Side-chain preferences of a nanobody modelled against a Chloroflexota universal stress protein

The target, a universal stress protein from Chloroflexota, has the sequence: MDVILCATRGGEASIRTQQRAIALAKEQGAKLVFIFVSDVSFLEHYTAPRVPAMEGEMEHLGEFLLLMAKERAEKAGVEASFVVKKGTFSTALVEAAKEFDASLMVLGRPAAHNITTLDYLENTLAKRLREEANSDMLIV

The starting binder, a nanobody (VHH), has the sequence: QVQLQESGGGLVQAGGSLRLSCAASGNIYSDDVMGWYRQAPGKEREFVAAISRSGITLYADSVKGRFTISRDNAKNTVYLQMNSLKPEDTAVYYCASLESDYWGQGTQVTVSS

Residues are numbered sequentially along each chain, not by an antibody scheme. The site is mostly helical. Target residues L61, F64, L65 and M68 form a hydrophobic patch, flanked by E57 and H60 at one end and E71 and R72 at the other. A second stretch runs from A13 into a helix bearing S14, I15, Q18 and Q19, and loops contribute R9 and R50.

Initially, binder residues V33, F47, I56 and L58 cover the patch, while Y29, D32 and E99 meet target I15. All structures and binding outcomes here are computer predictions rather than measurements. Each mutant is made from, and compared with, the best design so far.

The first mutant, S52F, replaces a CDR2 serine that only grazes target F64 and M68. The modelled interface deteriorates sharply, and the mutation is dropped. The binder can no longer be placed reliably, which suggests that there is no room for a ring here, however hydrophobic the surroundings.

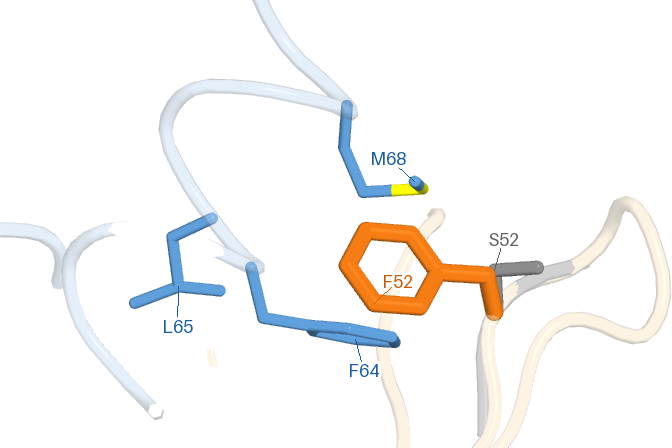
Binder mutation S52F is overlaid on the earlier pose, with the old side chain gray, the new one orange, and target F64, L65 and M68 blue. Each close-up shows one of several predicted models, with close polar atoms joined by dashes; some don't hold up in repeat predictions, and the text doesn't count them.

In CDR3, E99K alters a glutamate that lies against target I15 and L65, hydrogen bonds to Q18 and forms a salt bridge with R72. Computed binding goes down steeply, so glutamate stays. No dependable binding arrangement emerges. Lysine probably disrupts the polar contacts and brings positive charge into an unsuitable spot near a target arginine.

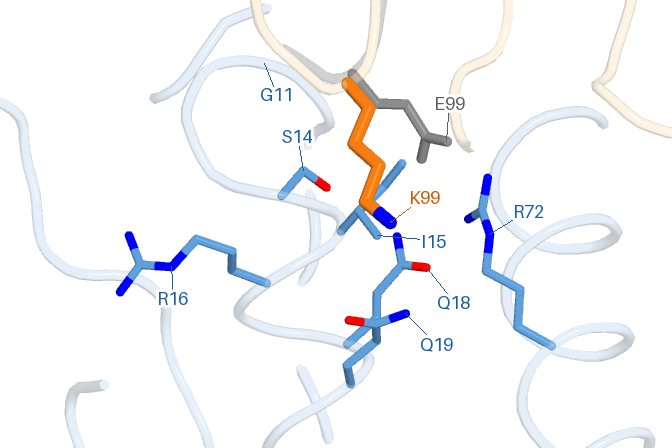
E99K is overlaid on the earlier pose near target I15, Q18 and R72.

I56R changes a CDR2 isoleucine that rests on target F64. The mutation is predicted to improve binding, and this mutant becomes the best design so far. Arginine keeps the F64 contact, adds M68 and forms a salt bridge with target E71. It seems suited to the edge of the patch, where its aliphatic stem can cover nonpolar surface while its charged tip reaches the acid beyond.

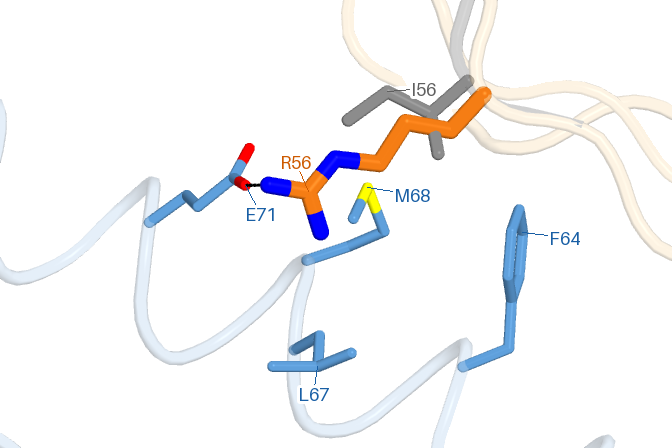
I56R is shown with target F64, L67, M68 and E71.

The next mutant combines A50Y, L98N and E99N. Binder A50 and L98 lightly brush target F64 and L61, respectively, while E99 engages Q18, L65, R72 and the backbone of I15. The combination is computed to be highly unfavorable and is discarded. It yields no trustworthy complex. Crowding by tyrosine, loss of a nonpolar leucine and loss of negative charge could each contribute.

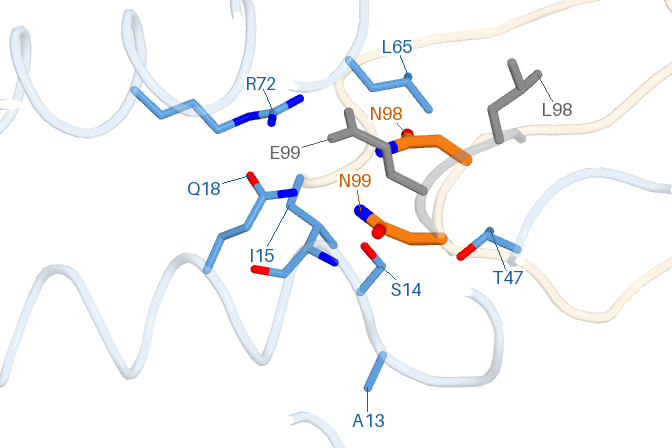
E99N and L98N are overlaid on the earlier pose near target I15, Q18, L65 and R72.

Y29F removes the hydroxyl from a CDR1 tyrosine in contact with target I15 and Q19. Computed binding is essentially unchanged, and tyrosine is retained. Phenylalanine makes no consistent contact with the target, so the tyrosine's contacts apparently contribute little.

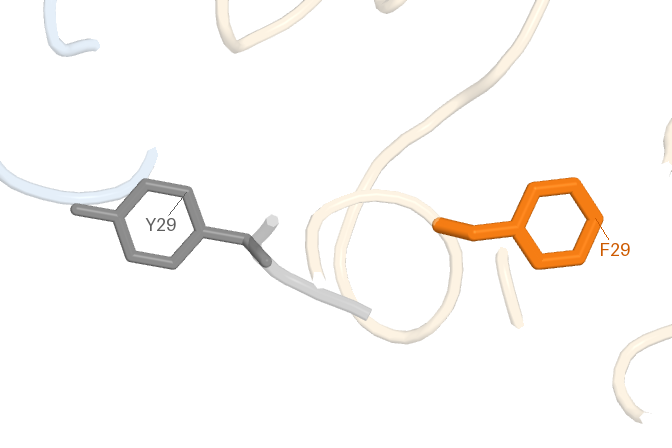
Y29F is shown with the old binder overlaid on the new pose and no target residue close enough to draw.

A50W enlarges the CDR2 alanine that sits just within reach of target F64. The modelled interaction gets much weaker, and alanine stays. The mutant's placement is uncertain, but a likely explanation is that the indole ring cannot fit between the binder and the target helix. The earlier mutant containing A50Y is consistent with this reading.

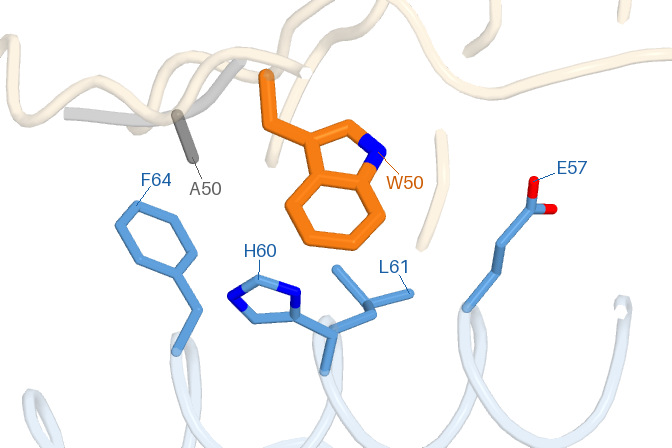
A50W is shown with target E57, H60, L61 and F64.

L98P replaces the CDR3 leucine that makes glancing contact with target L61. This is predicted to impair binding and is not kept. Proline only skims target E12, A13 and L65. Although binder A50 gains contact with target F64, binder D31 stops packing against target R72, and binder E99 loses its hydrogen bond to Q18. Proline's restricted backbone may reshape the loop and displace its neighbor.

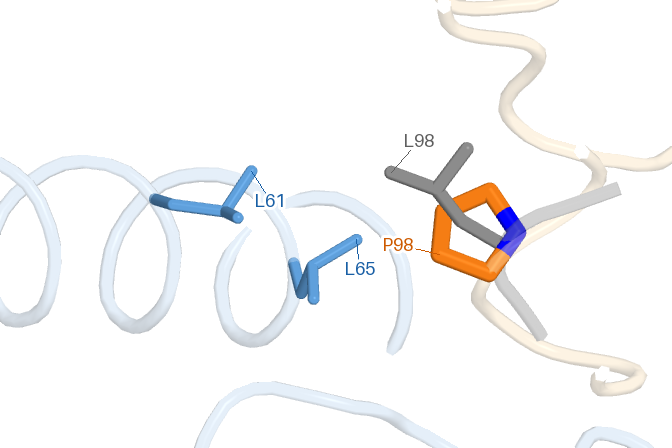
L98P is shown with target L61 and L65.

Y29H, R56F and L98Q are introduced together. Beforehand, binder Y29 touches target I15 and Q19, R56 spans F64, M68 and E71, and L98 grazes L61. The modelled interface deteriorates greatly, and none of the mutations is retained. The binder adopts a different pose: its H29 has no lasting contact, F56 brushes target V51, E57 and L61, and Q98 meets target H60 and hydrogen bonds to E63. Losing the E71 salt bridge may encourage the shift, but no single mutation can be blamed.

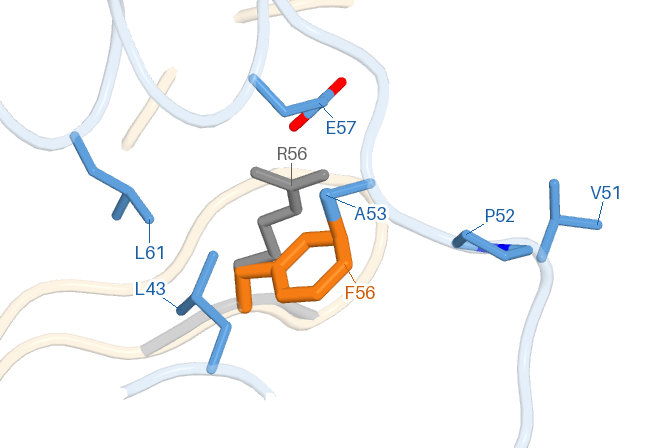
R56F is shown near target V51, E57 and L61, with the old binder overlaid on the new pose.

Another mutant carries S52D, L58F and E99D. In the best design so far, binder S52 lies against target M68, L58 covers H60, L61 and F64, and E99 contacts I15, Q18, L65 and R72. Computed binding goes down by a wide margin, and the set is dropped. Without a reliable structure, the cause remains open. A charge beside the hydrophobic patch, a bulkier ring and a shorter acid are all plausible liabilities.

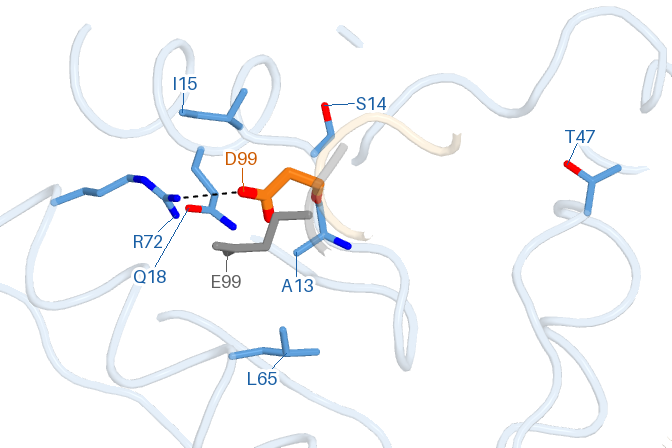
E99D is shown with target I15, Q18, L65 and R72.

Y29F, S52G and R56I together alter the tyrosine beside target I15 and Q19, the serine on M68, and the arginine that reaches across F64 and M68 to E71. The modelled interaction is about as strong as before, so the best design so far stands. Binder F29 has no stable contact, G52 lightly touches F64 and M68, and I56 retains only F64.

Elsewhere, binder A50 settles against target F64, and binder R53 hydrogen bonds to the M68 backbone while approaching the like charge of target R72. Packing is lost between binder D31 and target R72, and between binder E99 and target L65. Since Y29F alone is neutral and R56I undoes a predicted gain, S52G may be compensating.

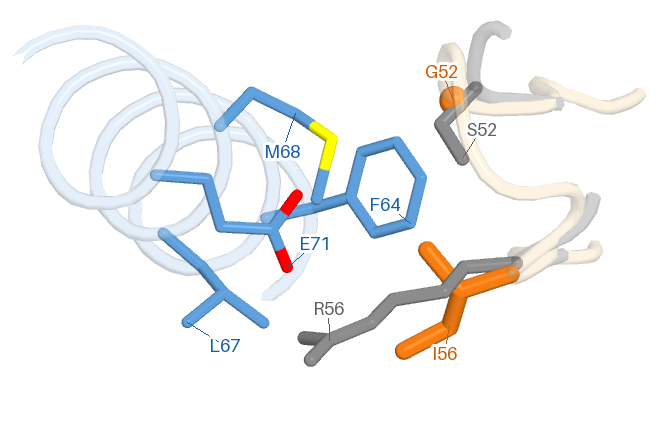
R56I and S52G are shown with target F64, L67, M68 and E71.

R56W exchanges the same arginine, with its contacts to target F64, M68 and E71, for a large aromatic residue. The mutation is computed to be unfavorable, and arginine remains. Tryptophan contacts only F64. Extra hydrophobic surface apparently cannot replace a flexible side chain that pairs with E71.

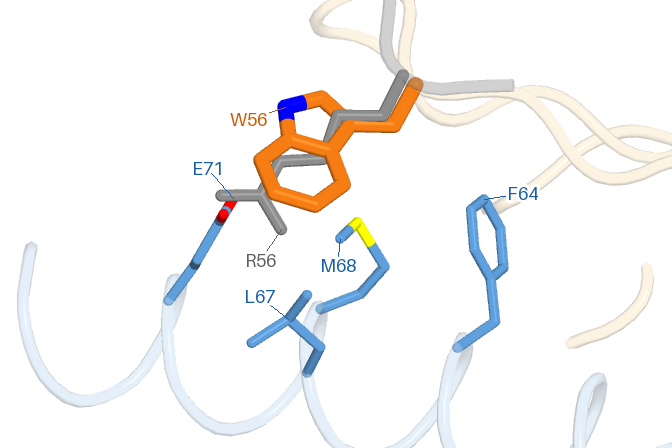
R56W is shown with target F64, L67, M68 and E71.

The next combination is L58H, S100D and D101N. Binder L58 covers target H60, L61 and F64, and S100 just reaches I15. Binder D101, paired with target R50 at the start, has no persistent contact at this stage. The modelled interface improves, and all three mutations are carried forward.

Binder H58 touches the same residues as leucine, and N101 finds no regular partner. D100 now sits against target A13 and I15 and hydrogen bonds to the backbone of S14 and I15, while binder E99 loses its backbone bond to I15. Aspartate is well suited to the exposed amide groups at the start of a helix, making S100D a plausible source of the gain, although this mutant does not isolate it.

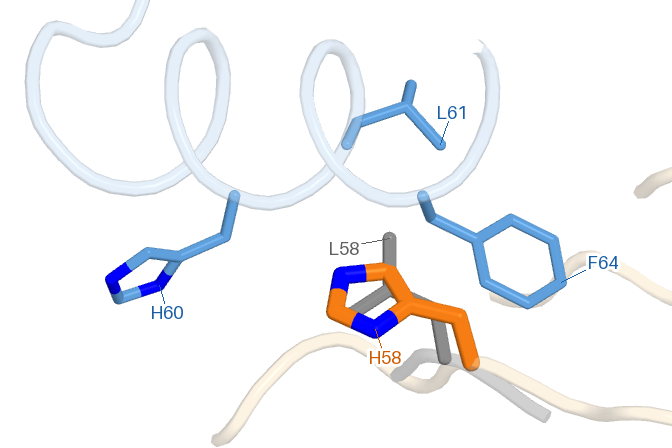
L58H is shown with target H60, L61 and F64.

H58L, D100S and N101G revisit these positions, replacing the histidine on target H60, L61 and F64, the aspartate at the helix start, and the unengaged asparagine. The modelled interaction gets weaker, and the mutant is set aside. Leucine preserves the histidine's contacts, and glycine stays unengaged. Serine merely skims target I15, although binder E99 gains a backbone hydrogen bond to target S14. Loss of the aspartate's hydrogen bonds is the most evident explanation, but the other mutations may also matter.

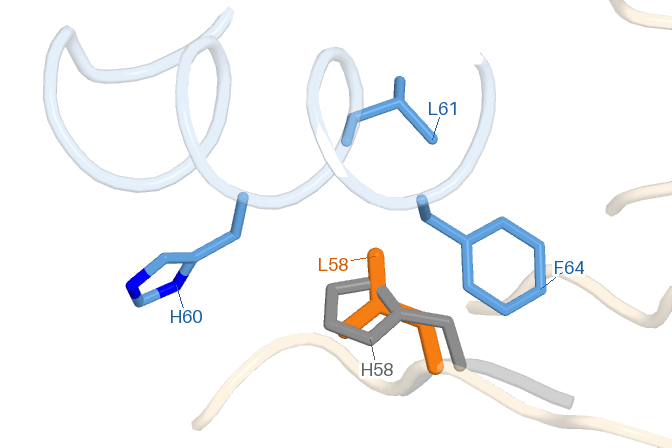
H58L is shown with target H60, L61 and F64.

S52G, now on its own, removes the serine side chain that rests against target M68. Computed binding goes up, making this the best design so far. Glycine has only marginal contact with F64 and M68, but binder A50 now lies against F64, and binder E99 gives up its salt bridge with target R72. Removing the side chain may let CDR2 sit closer to the helix, which would also fit the predicted cost of S52F.

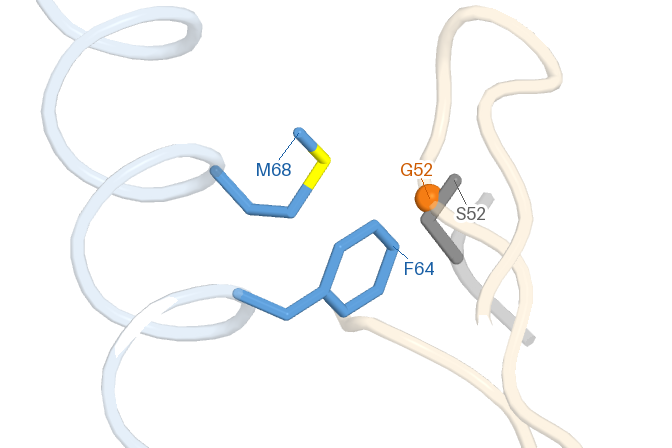
S52G is shown with target F64 and M68.

V33I adds a carbon to the CDR1 valine seated on target L65 and M68. The change is predicted to impair binding severely, and valine is kept. The complex has no well-defined arrangement. Valine probably fills its space so closely that even a conservative enlargement disturbs the fit.

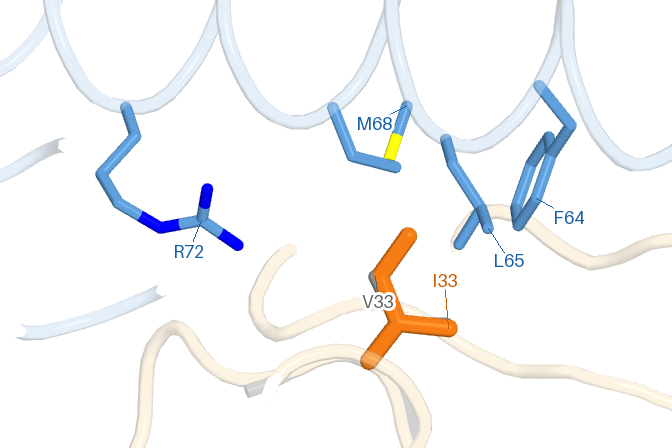
V33I is overlaid on the earlier pose near target F64, L65, M68 and R72.

D100I replaces the aspartate that contacts target A13 and I15 and bonds to the backbone of S14 and I15. The mutation is computed to be strongly unfavorable and is dropped. Isoleucine only brushes target G11 and E12. Binder R56 gains packing against target L67 and E71, and binder E99 recovers its R72 salt bridge, but these do not compensate. The likely cause is that a nonpolar side chain cannot accept hydrogen bonds from the helix backbone.

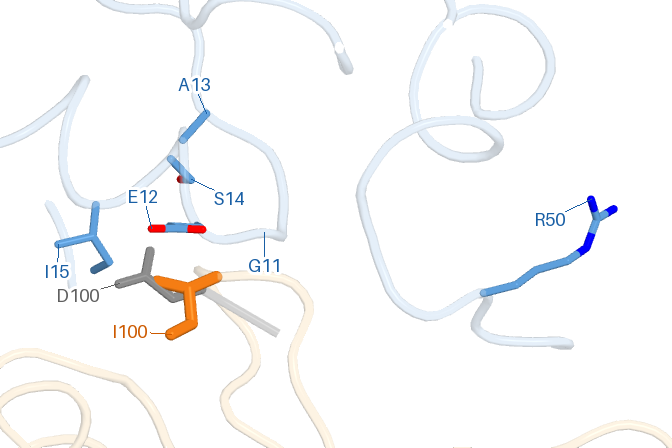
D100I is shown with target G11, E12, A13, S14 and I15.

R56I, H58L and N101D restore starting residues. Before the change, binder R56 engages target F64, M68 and E71, H58 covers H60, L61 and F64, and N101 now touches R50. The modelled interface deteriorates, and the mutations are not adopted. Binder D101 forms a salt bridge with target R50, and binder E99 gains contact with L65. However, I56 lacks the E71 salt bridge and L58 no longer reaches H60, and these losses seem to outweigh the gains.

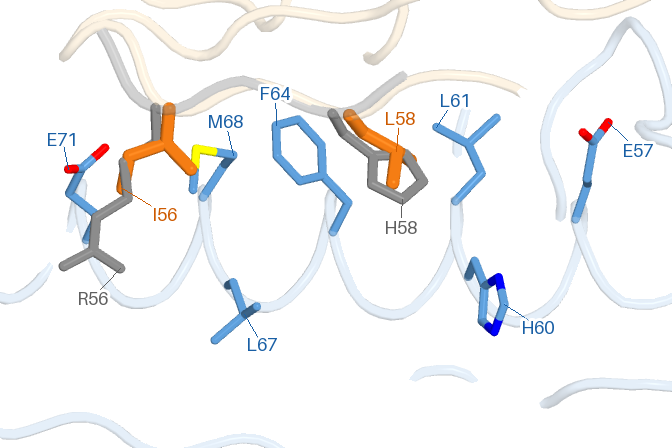
R56I and H58L are shown with target H60, L61, F64, M68 and E71.

The best design overall carries S52G, I56R, L58H, S100D and D101N. Its predicted binding is far better than that of the starting nanobody, and its interface is modelled with confidence. Its sequence is: QVQLQESGGGLVQAGGSLRLSCAASGNIYSDDVMGWYRQAPGKEREFVAAIGRSGRTHYADSVKGRFTISRDNAKNTVYLQMNSLKPEDTAVYYCASLEDNYWGQGTQVTVSS

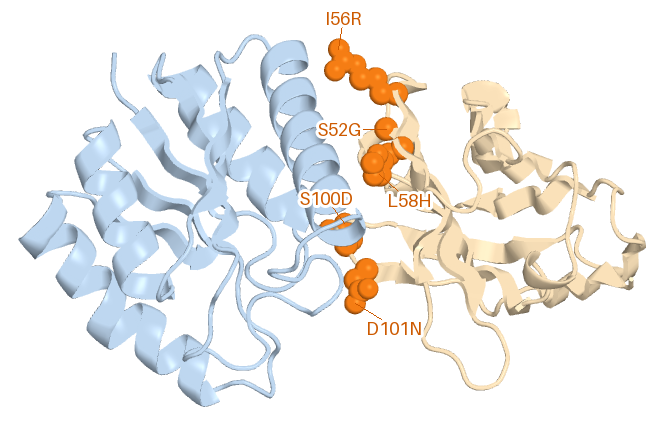
The final complex is shown with the target pale blue, the binder pale orange, and side chains that differ from the start as orange spheres.

Against this target, the predictions favor a close fit over the L61, F64, L65 and M68 patch. On the binder, this means valine at 33, alanine at 50 and glycine at 52, with F47, H58 and L98 supplying further contact, although histidine's advantage at 58 is never isolated. Around the patch, they favor well-placed charges. Arginine at 56 reaches target E71, aspartate at 100 meets the backbone of target S14 and I15, and glutamate at 99 ends up bonding to target S14 and Q18 and pairing with R9. Binder position 29 appears to matter little, and an acid at 101 appears dispensable.

The changes to avoid, according to the same predictions, are added bulk at 33, 50 or 52, proline at 98, lysine at 99, and hydrophobic replacements for the charged residues at 56 and 100.